# Reading the interface between a minibinder and an Arf-GAP domain

The starting design was an 88-residue helical minibinder that lay against an Arf-GAP domain-containing protein from Bilateria, using helices 1, 3 and 4.

Target: FSESALEGVGNGWTVTGAKRKQEEKHLKMLREMTSLPPNRKCFDCDQRGPTYANMTVGSFVCTTCSGILRGLNPPHRVKSISMTTFTQQEIEFLQKHSNEVCKHIWLGLYDDKSSVVPDFREPQKVKEFLQEKYEKKRW

Starting binder: PPPLSKKDKKEVEKAIRKILRYLKKPSSKKAKKVAKIARKIAKNAENEQLRALAKDFLGEYDQNKRENDEEALYNLMYKFAKILIRMQ

Computed backbone of the complex, before any changes:
């Protein structure tokens, strides 16, 4: 199969080639944002190469943390960078926040000396850490 | 990235065919068939990136069904096919 197989597929949902160009531009902007040093690692677990945007707070996260975030109370709205469509407003929200700004908001009182850092290979420990961060707002 | 195995190529081709049928005339039945093969890929694919892609698709698929967002579901299907075609 080639991408030309998608050219023969028409529908009432796809409006114009200009809309597809805008979506490609937005994907390029997301890739550029995630290439910046603060955004190269998951905001919640430091794994390299985030694949999701957390639209609740404006951070970039990995697939594993995205699943955990959806299970919080209240759930966070996370969107796959490659699998979803972003609006211009959503792109601007991510540009204004990113992982750097989110660090100041959500980890402002975090102290490496006094805080226990979970083993990010243990999903239950990561969930407990994210509950402390987002539900209890400990830092 | 490493090339797909023969087994994984076969499953990817099946997925692309089902998605293209959905994109031509969307229906709930066709969408469920795509989700079924995505679950098989997420569980059984040998390539780690392909398994991760299928899991990403399923997370967004479930969200779009819960929200009953037909346009978002169509766009999700289109993007899934595009990425699978590039992975062949």

Helix 1 covered the target's N-terminal Phe1, Ala5 and Val9. Helix 3 faced target Tyr52, Arg70 and Ser80, while helix 4 ran past target Trp13, Leu6 and Glu3. Side chains from helices 3 and 4 met around target Met83. All structures and binding effects here were computed, and only experiments could confirm them.

Each mutant was compared with the parent sequence, meaning the best design up to that point. Mutations always refer to the binder.

## The Met83 patch and the Trp13 edge

F57D/F80G lowered predicted affinity, and the mutant could not be placed reliably on the target. Binder Phe57 and Phe80 had both packed against target Met83. A carboxylate and a glycine offer little to a greasy methionine, and may also have destabilized the binder's core.

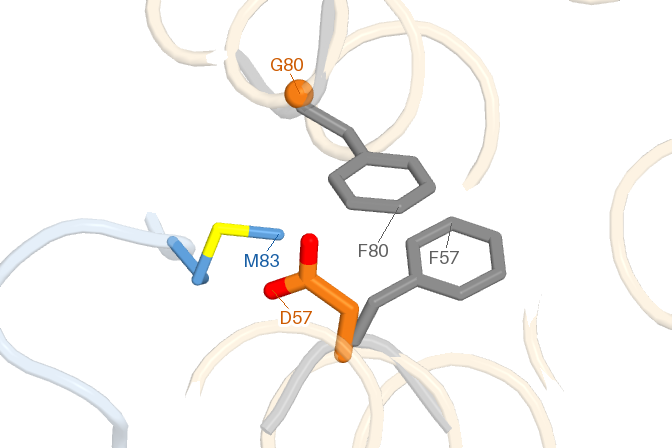
F57D/F80G overlaid on the parent's pose near target Met83, with old side chains gray, new ones orange and target residues blue. Each close-up shows one of several predicted models, with close polar atoms joined by dashes; the discussion ignores those that don't recur across predictions.

L76M/Y78N left predicted affinity about the same, so the parent stayed. Binder Met76 took over the leucine's contact with target Met83. Binder Tyr78 had packed on target Leu6 and Arg20 and hydrogen-bonded to the latter, whereas Asn78 only grazed Leu6. The ring seemed dispensable, unless the methionine compensated.

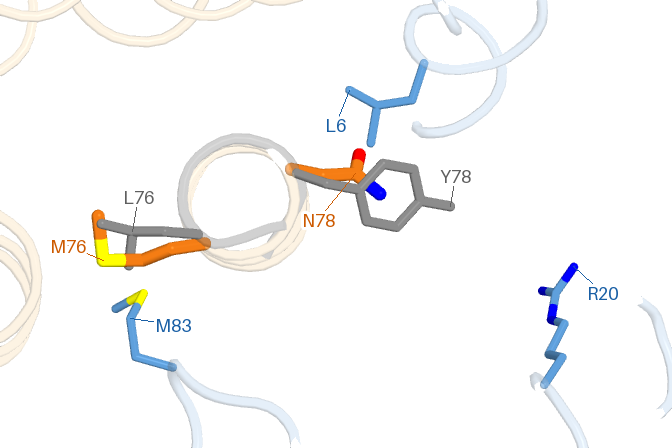
L76M/Y78N beside target Leu6, Arg20 and Met83.

Y74H also made no real difference to predicted binding and was not kept. The smaller ring still lay against target Trp13, exchanging a contact with Asn11 for one with Gly10. Binder Glu71 lost its salt bridge to target Lys19 at no evident net cost.

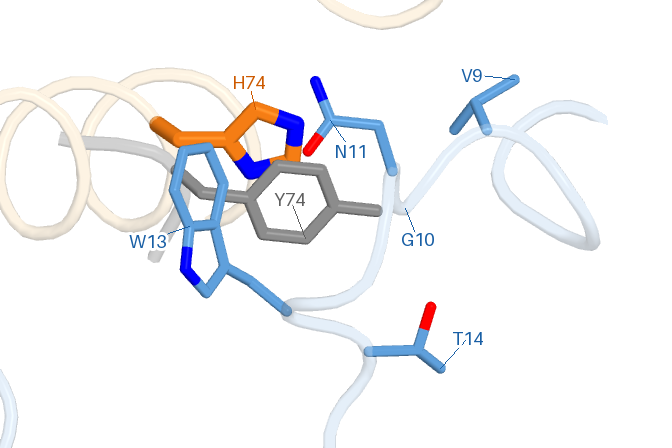
Y74H with target Gly10, Asn11 and Trp13.

D56H/E71K was predicted to weaken binding, and its pose was uncertain. Binder Asp56 had hydrogen-bonded to target Tyr52, while Glu71 had touched target Trp13 and paired with Lys19. A bulkier histidine might have fitted poorly, or the new lysine might have repelled Lys19.

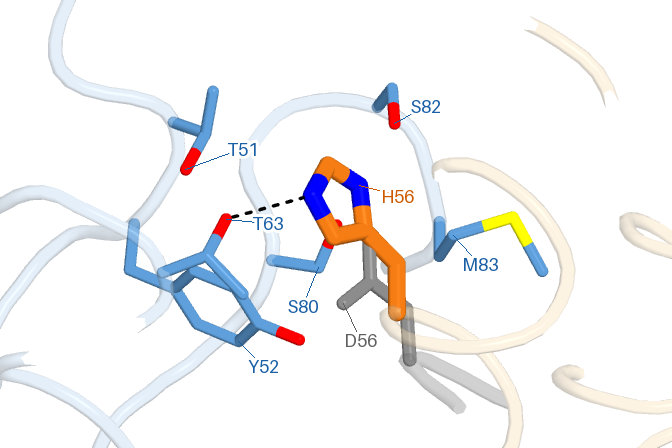
D56H among target Thr51, Tyr52, Thr63 and Ser80.

L53I/Y74H/L76I raised predicted affinity and became the parent sequence. Binder His74 stayed on target Trp13 and Ile76 on target Met83, although Ile53 brushed Met83 more lightly than leucine had. Binder Glu60 now reached Met83 too, and binder Asp56 and Asn75 gained hydrogen bonds to target Ser80 and Thr85, respectively. Since Y74H alone had been neutral, the branched isoleucines may have subtly reseated the helices, but neither was tested separately.

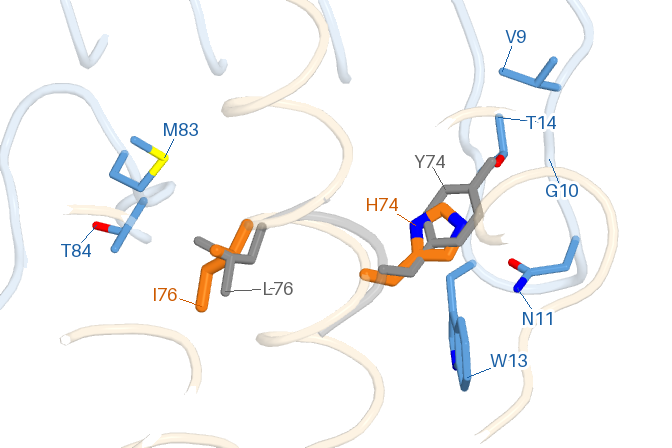
Y74H and L76I near target Trp13, Met83 and Thr84.

## The polar patch around Tyr52 and Arg70

With L20K/E60D/Y78Q, predicted affinity was far lower and no dependable pose emerged. Binder Leu20 had covered target Phe1 and Ala5, a poor setting for a charge. Binder Glu60 had reached target Arg70 and the Ser80 backbone, which a shorter aspartate might miss. Binder Tyr78 had rested on target Leu6 and Arg20, but its earlier replacement was tolerated, making the other mutations likelier causes.

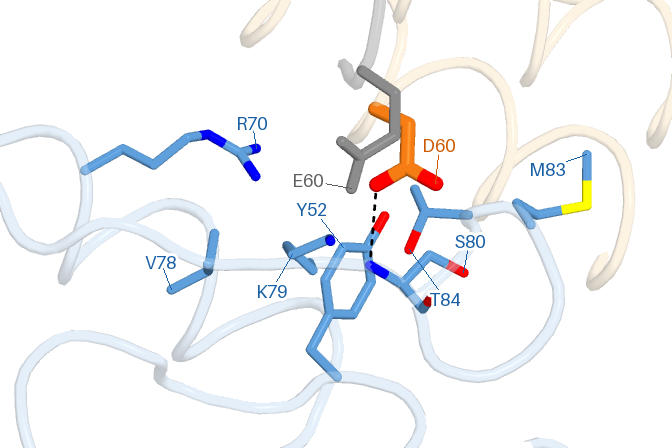
E60D with target Tyr52, Arg70, Ser80 and Met83.

G59Q was predicted to strengthen binding and was carried forward. Glycine had offered only a backbone hydrogen bond to target Arg70, whereas the glutamine amide bonded to target Tyr52 and Ser66. Its neighbors rearranged: binder Asp56 switched its hydrogen bonds from target Tyr52 and Ser80 to Thr51 and Thr63, and binder Glu60 switched from the Ser80 backbone to Tyr52. A long, neutral side chain that both donates and accepts hydrogen bonds apparently suited this hydroxyl-rich surface.

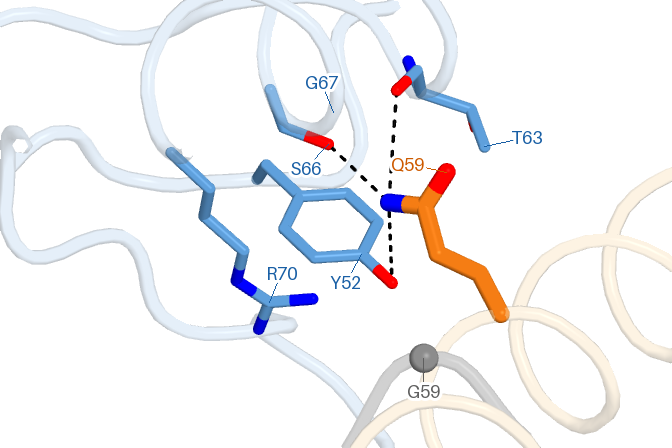
G59Q facing target Tyr52, Thr63, Ser66 and Arg70.

D56Y/E60Q/F80V sharply reduced predicted affinity, leaving the binding mode unresolved. It put a large ring where binder Asp56 had bonded to the target threonines, removed the charge that paired binder Glu60 with target Arg70, and shortened binder Phe80 beside target Met83. Any of these could have contributed.

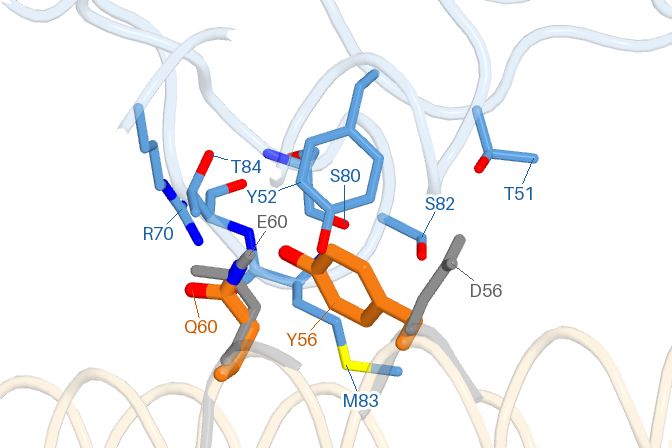
D56Y and E60Q overlaid on the parent's pose near target Thr51, Tyr52, Arg70 and Ser80.

## The flanking helices and their neighbors

For E13L/E71M/I83R, predicted affinity was much lower, with no trustworthy placement. Binder Glu13 had only skimmed target Phe1, and Glu71 had lain against target Trp13. Binder Ile83, however, had packed on target Met83, so arginine probably brought a charge into a hydrophobic cluster.

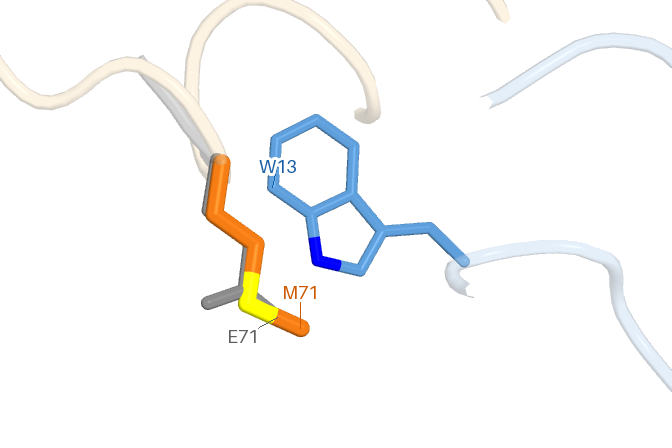
E71M overlaid on the parent's pose beside target Trp13.

I83R/R86K likewise was predicted to weaken binding greatly and gave no reliable pose. Binder Arg86 had formed salt bridges with target Glu3 and Glu24, and lysine at least preserved its charge. The recurrence of I83R pointed toward the loss of isoleucine beside target Met83, without isolating it.

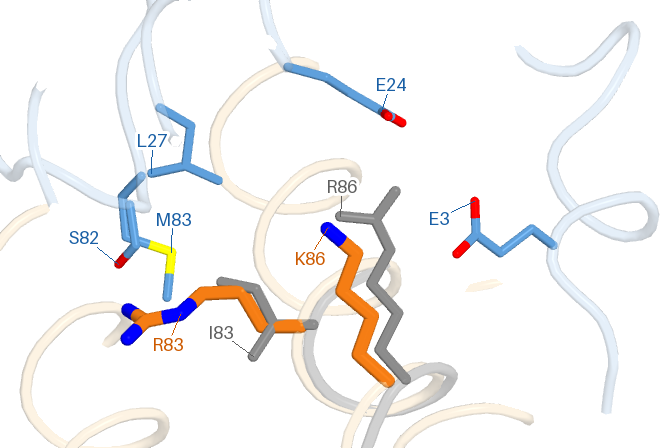
I83R/R86K overlaid on the parent's pose near target Glu3, Glu24 and Met83.

L20F made predicted affinity fall steeply. The ring kept leucine's contacts with target Phe1 and Ala5 and added Leu6 and Val9. Farther away, though, binder Asp56 lost its bond to target Thr51, and binder Lys79 lost its salt bridge to target Glu23. The extra bulk may have shifted the binder, buying local packing at the expense of polar contacts.

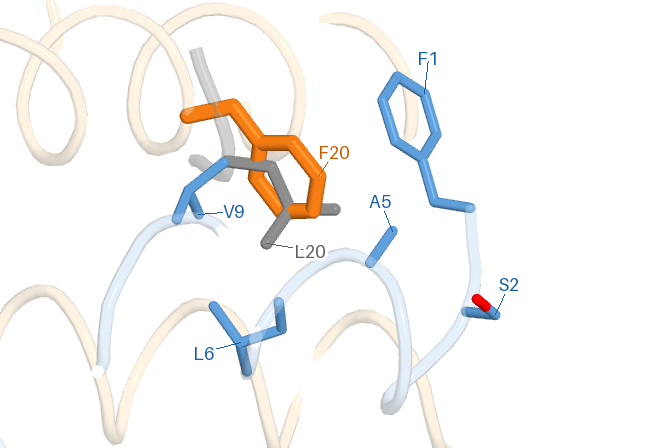
L20F against target Phe1, Ala5, Leu6 and Val9.

L23V/Q59E gave far lower predicted affinity and an uncertain complex. Binder Leu23 had touched target Val9, which valine might not reach. Glutamate at 59 could no longer donate hydrogen bonds as glutamine could toward target Tyr52 and Ser66, and it crowded another negative charge near binder Asp56 and Glu60.

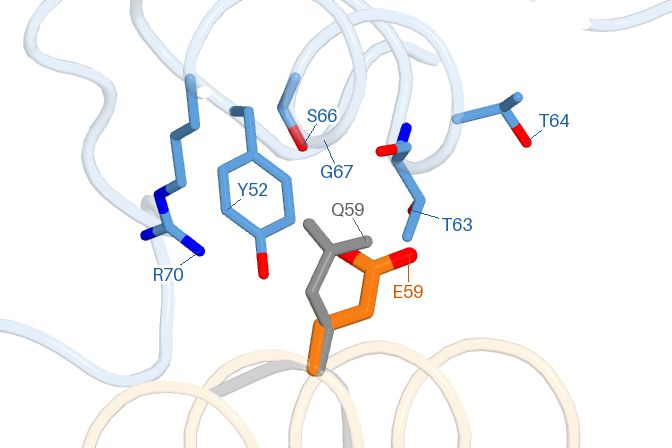
Q59E overlaid on the parent's pose near target Tyr52, Ser66 and Arg70.

R17M/N75S/Q88I was predicted to weaken binding substantially. Binder Met17 and Ile88 still packed on target Phe1, but isoleucine could not reproduce Gln88's hydrogen bond to that residue's backbone. Binder Ser75 lost asparagine's light touch on target Met83 and Thr85, and the bond from binder Asp56 to target Thr51 disappeared. Greasier side chains evidently did not offset these losses.

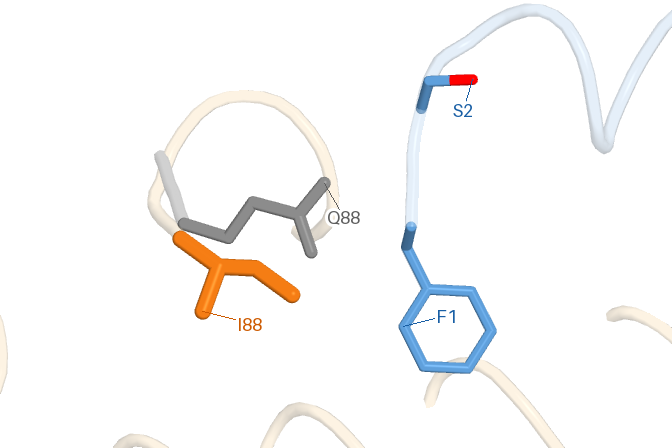
Q88I beside target Phe1 and Ser2.

Predicted affinity dropped a long way with K79F. Binder Lys79 had done two jobs, laying its carbon chain along target Met83, Thr84 and Thr85 while its amine paired with target Glu23. Phenylalanine kept some packing but could not form the salt bridge. Binder Phe57 also left Met83 and Asp56 lost target Thr51, suggesting that the ring disturbed its surroundings.

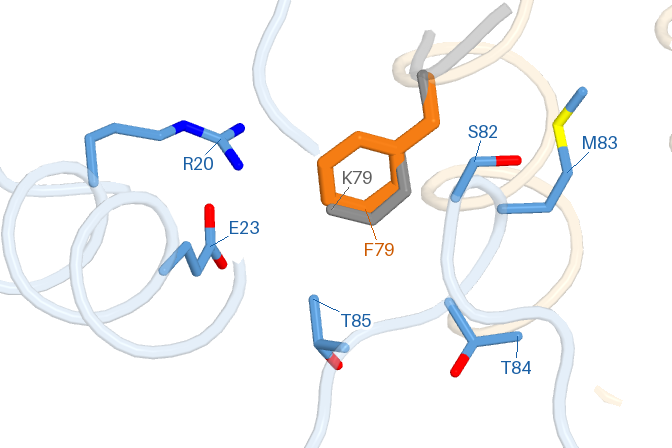
K79F near target Glu23, Met83, Thr84 and Thr85.

## The rim and the center

N64S/E71A gave higher predicted affinity and became the parent sequence. Neither asparagine nor serine at binder position 64 held a steady target contact, and binder Ala71 touched target Trp13 just as glutamate had. The contacts did not explain the gain, although alanine's preference for helices might have helped.

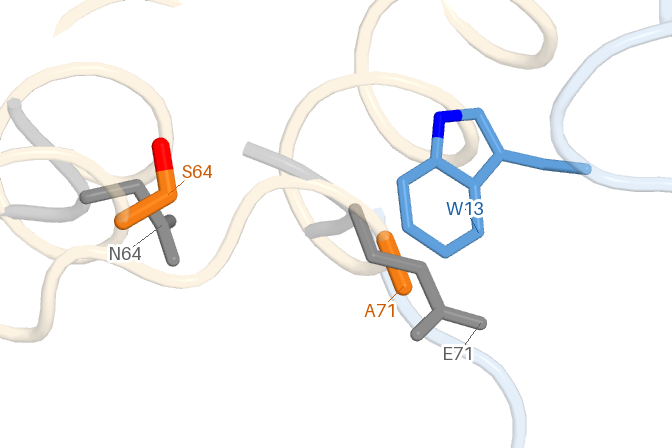
N64S/E71A, with target Trp13 shown.

I76F was predicted to weaken binding severely. Binder Ile76 had only just reached target Met83, and the ring made merely glancing contact with Met83 and Thr84. Meanwhile binder Glu60 lost its packing on target Ser80 and Met83, and binder Asp56 its packing on target Thr63. Leucine, methionine and isoleucine had all been accommodated here, so the rigid ring probably displaced its neighbors.

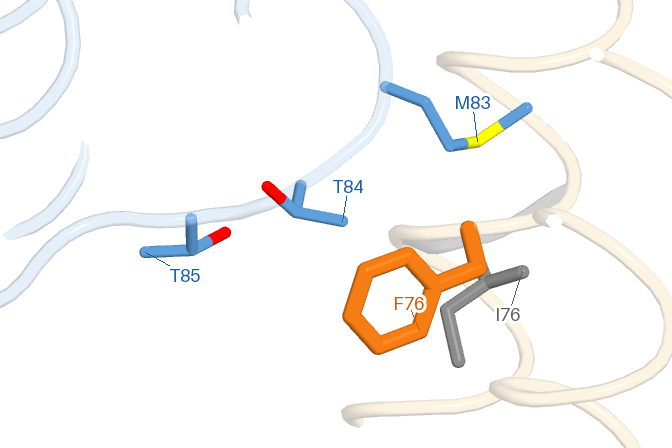
I76F near target Met83, Thr84 and Thr85, with the parent binder overlaid on the mutant's pose.

E60R left predicted affinity far lower, and no convincing pose was found. Binder Glu60 had hydrogen-bonded to target Tyr52, packed on Ser80 and Met83, and formed a salt bridge with Arg70. Reversing its charge presumably turned that attraction into repulsion.

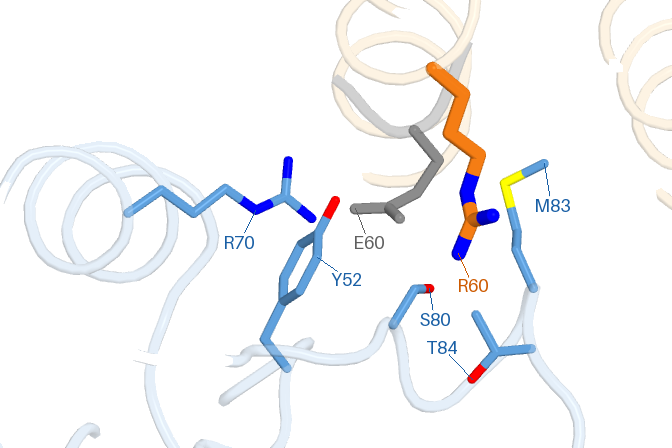
E60R with target Tyr52, Arg70, Ser80 and Met83.

## The interface as a whole

The best design carried L53I/G59Q/N64S/E71A/Y74H/L76I. Its predicted affinity was far higher than the starting design's, and its interface was modeled with confidence.

Best binder: PPPLSKKDKKEVEKAIRKILRYLKKPSSKKAKKVAKIARKIAKNAENEQLRAIAKDFLQEYDQSKRENDEAALHNIMYKFAKILIRMQ

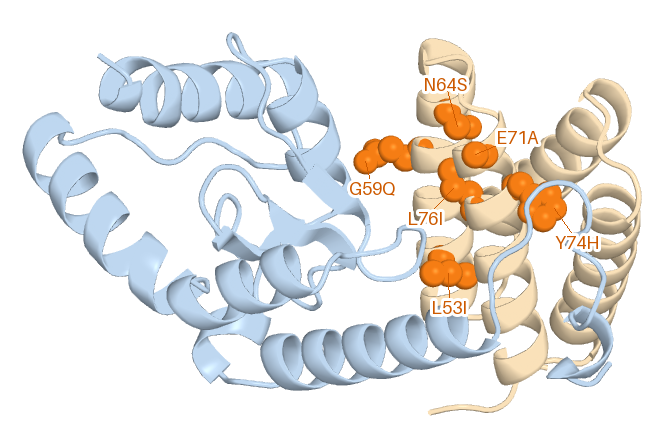
The final complex, with the target pale blue, the binder pale orange and side chains changed from the start as orange spheres.

The predictions favored a hydrophobic cradle for target Met83, built from binder Ile53, Phe57, Phe80 and Ile83, with an aliphatic residue at 76. Next to it they favored Asp56 for target Thr51 and Thr63, a neutral Gln59 for target Tyr52 and Ser66, and Glu60 for target Arg70. Single mutations supported Gln59 and Glu60, while the case for Asp56 and most of the cradle rested on combined ones.

On helix 4, the favored design kept Lys79 opposite target Glu23, with Lys82 and Arg86 facing target Glu3 and Glu24. The target's N-terminal end was covered by binder Leu20, Leu23 and Ile85, with Gln88 bonding to its backbone. The Trp13 edge was more permissive, accepting tyrosine or histidine at binder 74 and alanine at 71.

The predictions argued against phenylalanine at binder 20, 76 or 79, a positive charge at 60 and, less directly, charged residues in the Met83 cradle. Added bulk was not favored where it came at the cost of the surrounding hydrogen bonds, salt bridges and packing.